# Designing a minibinder for phosphopantetheine adenylyltransferase

The target is phosphopantetheine adenylyltransferase from Eubacteriales.

Target sequence: MKIGIYPGSFAPITKGHMDIILRASKLVDKLIIALLYNPAKTDMQFSVEDRLHMMHLATSDIGNVIVDSHSGLLVEYIQNKNIDLIIKGIRNSTDFEYEAQMAVINKKLHGNIETIFLLSSPEYTLLSSSVVRELIHFGGNIEEFVPKQIITTLHSLQKY

Starting binder sequence: MSEKDRIVQEIIRLEIEYLRAEQAGDREAAEKAFREIEEALERLRGIDPELAEFIEASQEDYM

The predicted pose of the binder on its target:
């Protein structure tokens, strides 16, 4: 059984994340989408609970996707869960140069882990959670950028 | 080697220091490394803001 992890802050989960999740889910037996967070960084617009809820909503129809969270280092999580693969999305060669060095570091720290890189689909190379948060701040339309399953949730969170 | 490349290498070195400090339970060293990473990201943001944003987001995947 091959278990993959796709780590991220998912603040919020976007169609760019879903593109990678759907493609990665076909490469492994189980895919953990893991919200990794540092509790010392507390000024995020979306709480851990709200982000997990939206991750569940967005992935509920994908049978081999598991939503989880971890406060701590990625390598600690990997050791506790018998994970085989790290999945990373990259947009271009500059992203790859940074991430390849991090993959070497992670393999040194956890000797049985491999990192797989998936190129972002062209329509999502400029999409990020920060773009979505900015659109929300200015009252822009987010329907093209986030899974439809989370739109109502995002609108209700704006009231606060 | 460009200034952008030097800053990215500095960030990676500091990230290794952070990971080692965290694994050793050395709070003071981890906090120092984290502050230095933030300073290097600010310098990178002045040169290549899209790369700085990518690196900052990617750090949340590891740290």
């Amino acid at each position: 059984m091959k278990i993959g992890i796709y780590p991220g802050s998912f603040a919020p989960i976007t169609k760019g994340h879903m593109d990678i999740i759907l493609r990665a889910s076909k490469l492994v037996d189980k895919l953990i989408i893991a919200l990794l967070y540092n509790p010392a960084k507390t000024d995020m617009q979306f709480s851990v609970e709200d982000r997990l809820h939206m991750m569940h909503l967005a992935t509920s129809d994908i049978g081999n996707v598991i939503v989880d969270s971890h406060s701590g280092l990625l390598v600690e999580y990997i050791q506790n869960k018998n994970i085989d693969l790290i999945i990373k999305g990259i947009r271009n060669s500059t992203d790859f140069e940074y991430e390849a060095q991090m993959a070497v570091i992670n393999k040194k720290l956890h000797g049985n882990i491999e990192t797989i890189f998936l190129l972002s689909s062209p329509e999502y190379t400029l999409l990020s959670s920060s773009v979505v948060r900015e659109l929300i701040h200015f009252g822009g339309n987010i329907e093209e950028f986030v899974p439809k399953q989370i739109i109502t949730t995002l609108h209700s969170l704006q009231k606060y | 080697m460009s200034e952008k490349d030097r800053i990215v290498q500095e960030i990676i070195r500091l990230e290794i220091e952070y990971l080692r400090a965290e694994q050793a339970g050395d709070r003071e060293a981890a906090e120092k490394a984290f502050r230095e990473i933030e300073e290097a990201l600010e310098r990178l943001r002045g040169i290549d803001p899209e790369l700085a944003e990518f690196i900052e987001a990617s750090q949340e995947d590891y740290m």

All structures and binding outcomes here are computed predictions, and none has been measured.

## 1. Positions 19 and 60

Would you expect tighter or looser binding from L to F at position 19 and E to S at position 60? Looser, by prediction. The binder's F19 keeps leucine's contact with target L73 and reaches M102, but the short S60 loses a hydrogen bond to target S9. Binder Y62 also loses its backbone hydrogen bond with target L74.

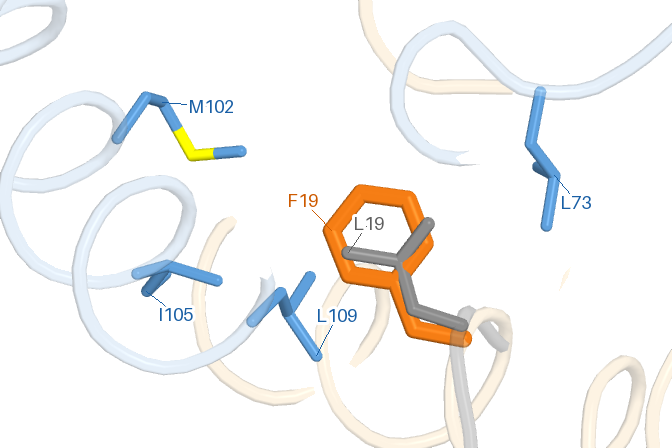
L to F at position 19, old side chain gray and new orange, with target L73, M102, I105 and L109 in blue. Dashes in these pictures mark polar contacts in a single prediction; the discussion ignores those that don't recur across predictions.

## 2. Positions 19 and 55

Is L to F at position 19, with I to V at position 55, good or bad for binding? Very bad, the prediction says. The original side chains rest against target L73 and Y98, respectively. The variant cannot be placed reliably, so its contacts offer no explanation.

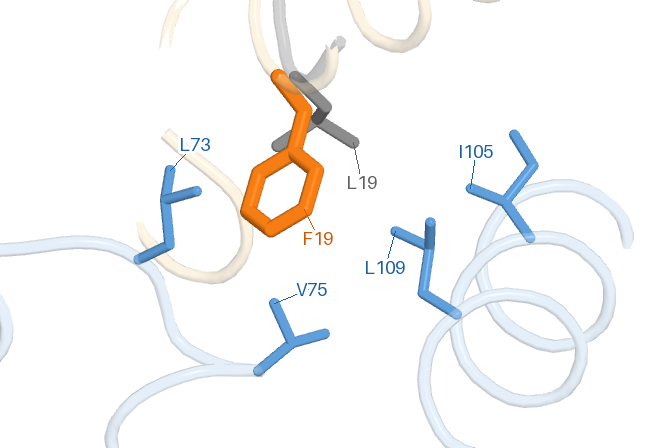
L to F at position 19, overlaid on the earlier pose near target L73, V75, I105 and L109.

## 3. Positions 9 and 19

What happens to affinity with Q to T at position 9 and L to E at position 19? Predicted affinity falls sharply. The binder's Q9 originally hydrogen-bonds to target Q101, and its L19 meets target L73. A charge probably suits that greasy neighbor poorly, but the variant's placement is too uncertain to tell.

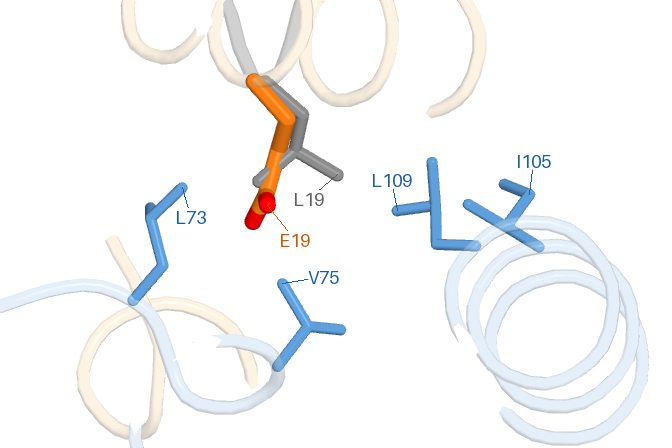
L to E at position 19, overlaid on the earlier pose near target L73, V75, I105 and L109.

## 4. Positions 57 and 61

Do A to E at position 57 and D to N at position 61 favor binding or disfavor it? They favor it in the model, making this the best design so far. Binder E57 brushes target S9, S130 and R133, where alanine had no steady partner. Position 61 trades target P7 and a salt bridge with K88 for contact with L73. The binder shifts, and its E60 now pairs with target K88, so the gain may come from the new fit as a whole.

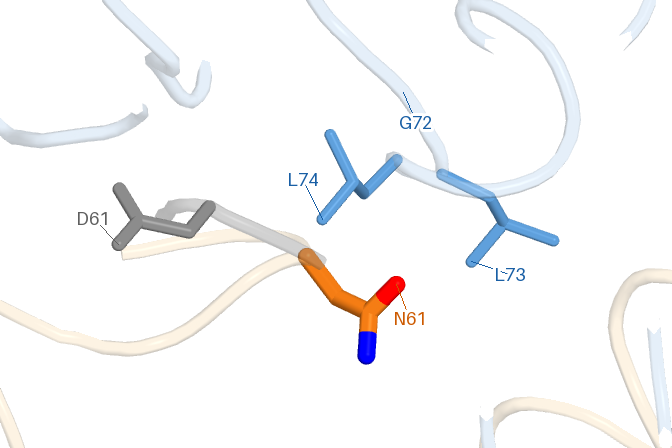
D to N at position 61 near target G72, L73 and L74, with the old binder overlaid on the new pose.

## 5. Positions 22 and 23

Do E to V at position 22 and Q to L at position 23 improve binding, or are they a liability? They are a predicted liability. Binder V22 still meets target L73, and L23 settles against target L109. Losses elsewhere, including the hydrogen bond from binder Q9 to target Q101, may outweigh that added packing.

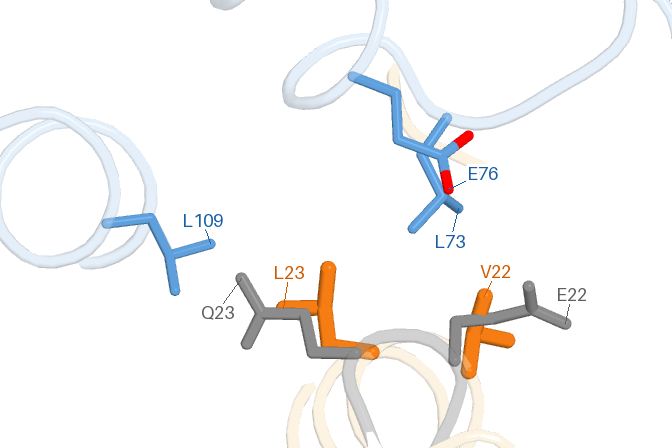
Q to L at position 23 and E to V at position 22, with target L73, E76 and L109.

## 6. Positions 54 and 57

Do F to E at position 54 and E to F at position 57 make the binder weaker or stronger? Much weaker, as modeled. The binder's F54 ring lies against target R91, D95 and E99, whereas glutamate loses that packing and probably repels E99. Binder F57 finds target S9 and L36, but the pose shifts and binder Y18 and E22 leave target L73.

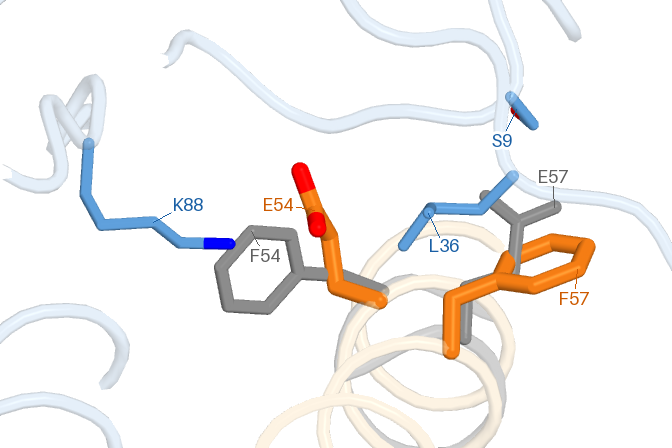
E to F at position 57 and F to E at position 54 near target S9, L36 and K88, with the old binder overlaid on the new pose.

## 7. Positions 22, 34, 54 and 60

How would you judge a variant with E to Q at position 22, F to L at position 34, F to M at position 54 and E to Q at position 60? It is predicted to bind far more poorly than the best design so far. Binder Q22 lets go of target L73, L34 has no steady partner, and M54 trades target R91 for Y98. The uncharged Q60 keeps a backbone bond with target L74 but loses the salt bridge to K88 and hydrogen bond to N106. No single replacement can take the blame.

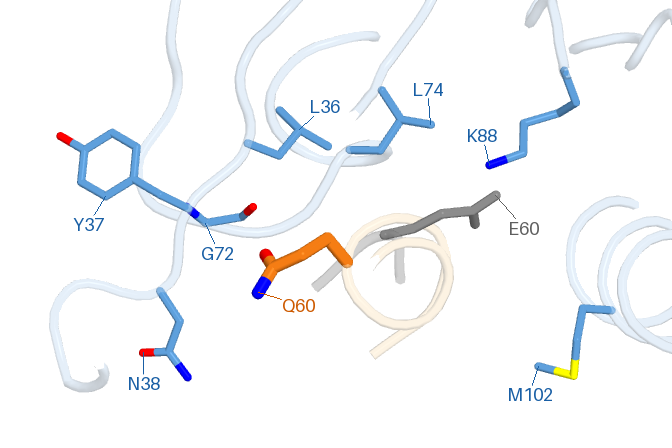
E to Q at position 60, with target L36, L74 and K88.

## 8. Positions 15 and 53

Are E to W at position 15 and E to D at position 53 good or bad for binding? Bad, by prediction. Binder W15 stays against target M102 but loses the hydrogen bond to Y98. The binder's D53, one carbon shorter than glutamate, apparently cannot reach its former hydrogen-bond partners, target S128 and S130.

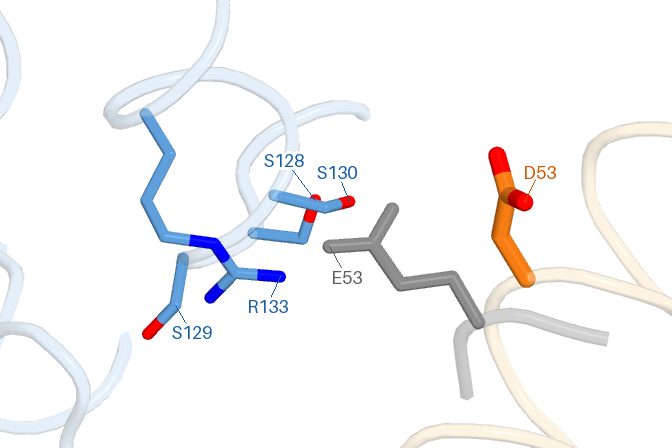
E to D at position 53, with target S128, S129, S130 and R133.

## 9. Positions 22 and 63

How does affinity respond to E to D at position 22 and M to V at position 63? Computed affinity falls. The binder's terminal V63 gains a backbone hydrogen bond to target N38. Its D22 still meets target L73 but sits near the negative E76, and repulsion may cancel the gain.

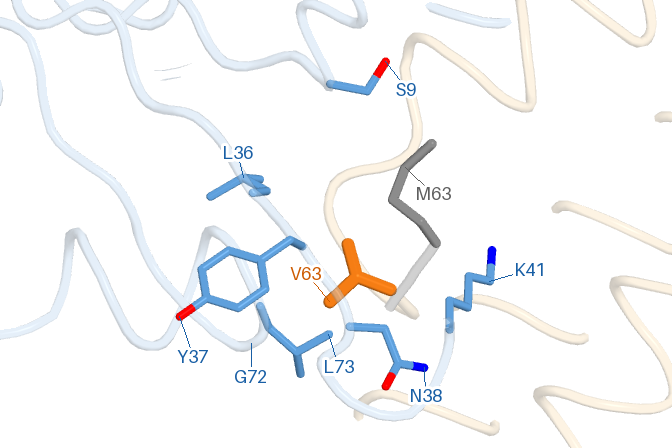
M to V at position 63, with target L36, Y37, N38 and K41.

## 10. Positions 55 and 62

Is binding favored or disfavored by I to V at position 55 and Y to L at position 62? Disfavored, in the model. Binder V55 retains target Y98, and L62 meets target M102 where tyrosine only grazed N38. The cost may lie elsewhere, as binder Q9, E60 and N61 each lose an interaction.

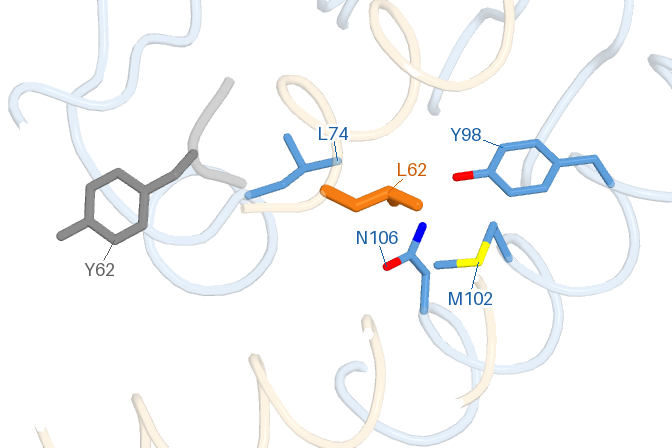
Y to L at position 62 near target L74, Y98, M102 and N106, with the old binder overlaid on the new pose.

## 11. Positions 15 and 61

Do E to F at position 15 and N to I at position 61 help or hinder binding? Neither: predicted binding is comparable, and the variant is not kept. Binder F15 gives up a hydrogen bond to target Y98 but adds packing against I105, while I61 loosens contact with target L73. These changes may roughly cancel.

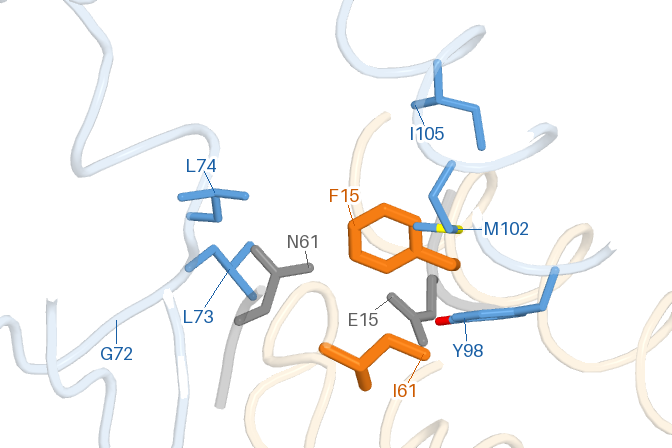
E to F at position 15 and N to I at position 61, with target L73, Y98, M102 and I105.

## 12. Positions 11 and 12

Is the binder weaker or stronger with I to Y at position 11 and I to V at position 12? Far weaker, by prediction. Position 11, previously without a steady partner, now meets target Y98, while position 12 exchanges Y98 for target I105. Binder E15 loses its hold on target Y98 and M102, suggesting that the new ring crowds this patch.

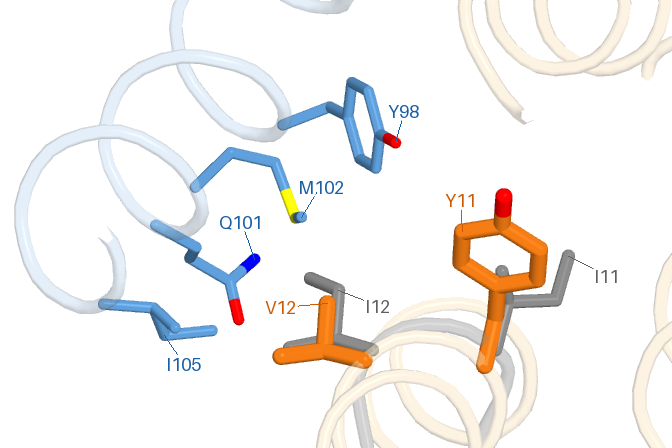
I to V at position 12 and I to Y at position 11, with target Y98, Q101, M102 and I105.

## 13. Positions 51 and 54

Would you expect tighter or looser binding from L to T at position 51 and F to Q at position 54? Much looser, as modeled. Binder T51 only grazes target T94, which leucine rested against. Its Q54 moves to T94, abandoning target R91, D95 and E99 as the pose shifts. Smaller polar side chains seem unable to cover this surface.

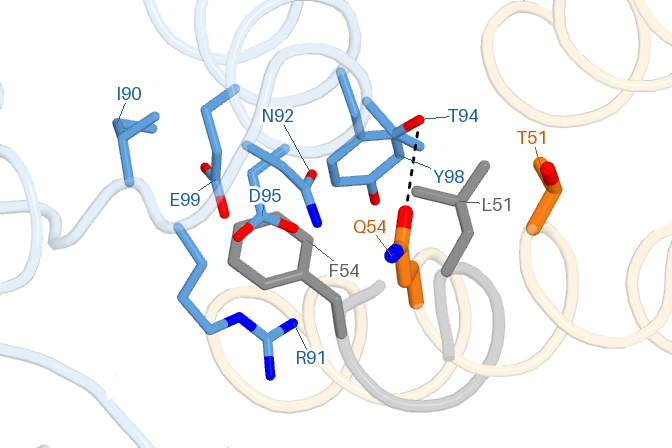
F to Q at position 54 and L to T at position 51, with target R91, T94, D95 and E99.

## 14. Positions 16 and 54

Are I to Y at position 16 and F to Y at position 54 good or bad for binding? Good, the prediction says, and both are carried forward. Binder Y16 extends from target I105 to L109. Its Y54 keeps a ring against target D95 and E99 and adds a hydrogen bond to E99, a natural partner for a hydroxyl. The pose shifts too, and either replacement could be responsible.

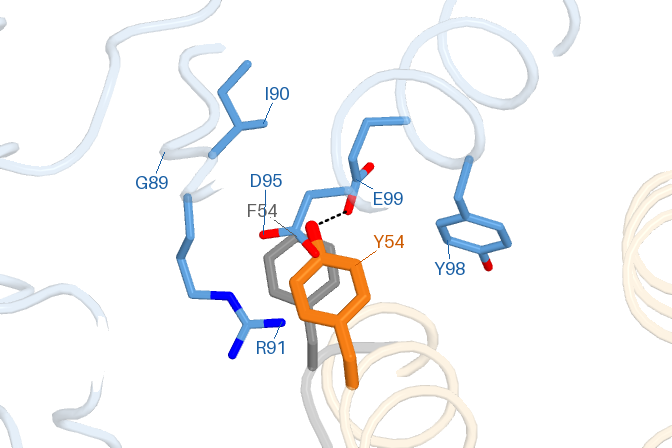
F to Y at position 54, with target R91, D95, Y98 and E99.

## 15. Positions 12, 15, 23 and 61

What happens to affinity with I to V at position 12, E to I at position 15, Q to L at position 23 and N to D at position 61? Predicted affinity rises, and all four join the best design so far. Binder V12 adds target M102 and I105 to its contacts, while I15 stays against target Y98 and M102 without glutamate's hydrogen bond. Where glutamine made only glancing contact, binder L23 settles on target L73, V75 and E76. Binder D61 exchanges a hydrogen bond to target G8 for a salt bridge with K88. A broader nonpolar face and the charge pair may both contribute.

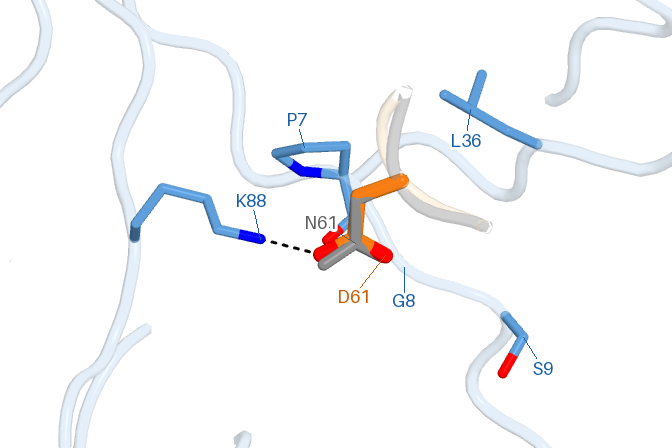
N to D at position 61, with target P7, G8 and K88.

## 16. Positions 15 and 61

Do I to E at position 15 and D to H at position 61 favor binding or disfavor it? Neither, it seems from the model, so I15 and D61 stay. Binder E15 regains its hydrogen bond to target Y98, perhaps offsetting H61's loss of target P7 and the K88 salt bridge.

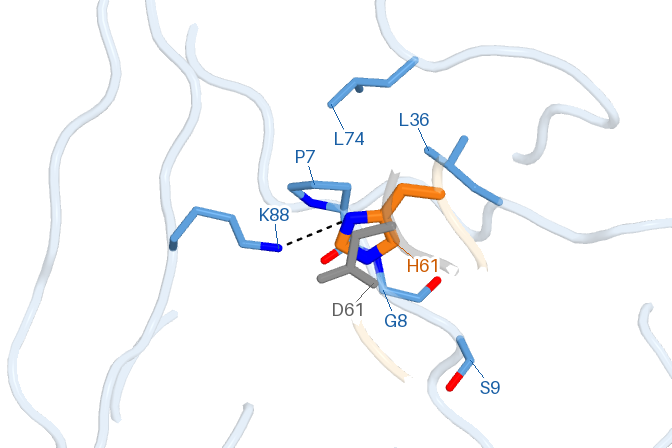
D to H at position 61, with target P7, L36 and K88.

## 17. Positions 13 and 59

Do R to Q at position 13 and Q to K at position 59 improve binding, or are they a liability? They improve predicted binding, and both are kept. Before and after, position 13 has no steady partner and position 59 only brushes target Y98. Binder Y62 even loses a backbone bond with target L74, so the contacts do not explain the gain.

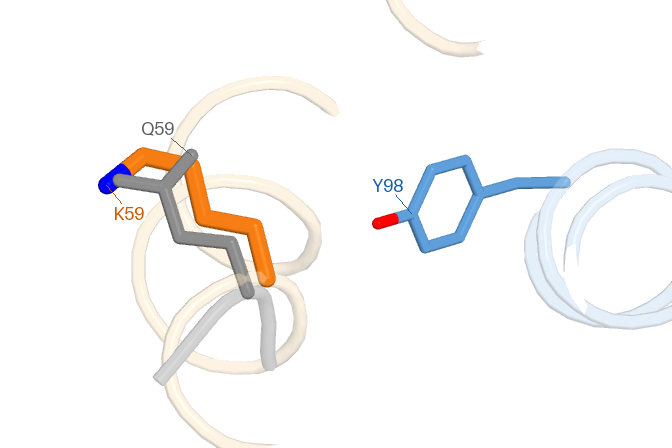
Q to K at position 59, with target Y98.

## 18. Positions 60 and 62

Do E to S at position 60 and Y to N at position 62 weaken or strengthen binding? They are predicted to weaken it. Binder S60 forfeits a salt bridge with target K41. Its N62 hydrogen-bonds to target N106 and the L74 backbone, but loses tyrosine's packing against both and its bond to target E99. The new bonds apparently do not compensate.

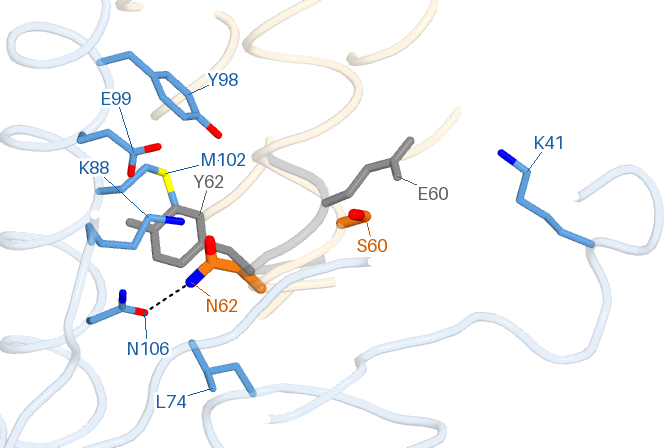
Y to N at position 62 and E to S at position 60, with target K41, L74, E99 and N106.

## 19. Positions 12 and 54

How would you judge a variant with V to I at position 12 and Y to F at position 54? It is predicted to bind more poorly than the best design so far. Binder I12 loses target M102 and I105, while F54 gains target Y98 but lacks the hydroxyl that bonds to E99. Either loss could matter.

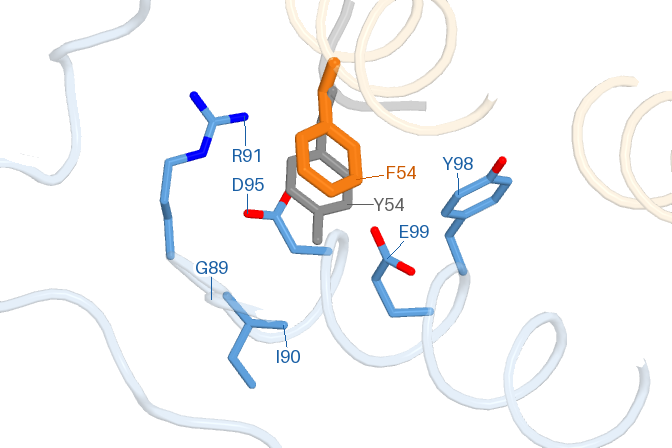
Y to F at position 54, with target R91, D95, Y98 and E99.

## What this target wants

The best design overall is variant 17, which also carries the changes from variants 4, 14 and 15, with position 61 back at D. Its interface is modeled with confidence, and it is predicted to bind far better than the start.

Final binder sequence: MSEKDRIVQEIVQLIYEYLRAELAGDREAAEKAFREIEEALERLRGIDPELAEYIEESKEDYM

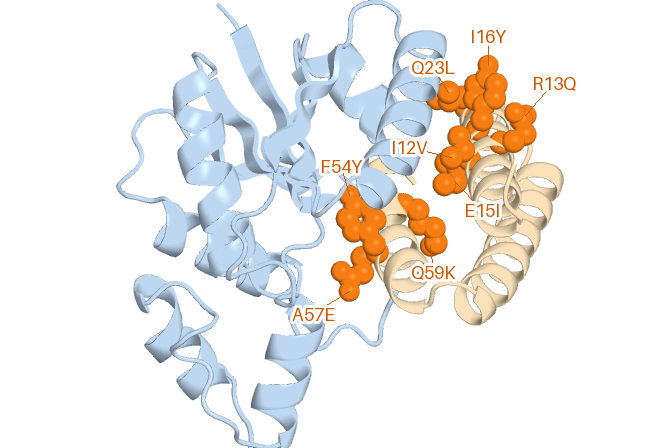
The final complex, target pale blue and binder pale orange, with side chains that differ from the start as orange spheres.

On the binder's first helix, the predictions favor a largely nonpolar face. Its V8, V12 and I15 gather around target Y98 and M102, Y16 covers target I105, K108 and L109, and L19 and L23 meet target L73.

On the third helix, they favor tyrosines at positions 54 and 62, each combining ring packing with a hydrogen bond to target E99. The binder's nonpolar L51 and I55 cover target T94 and Y98, and its small, polar S58 bonds to target K88 and E99. Acidic side chains at positions 60 and 61 pair with target K41 and K88, though position 61 appears tolerant of alternatives.

The predictions disfavor variants that remove the ring at position 54 or 62, remove the charge at 60, replace L19 with F or E, or put tyrosine at 11. Because every variant combines replacements, these preferences are inferences, and context matters: V12 appears in both a large predicted loss and a gain.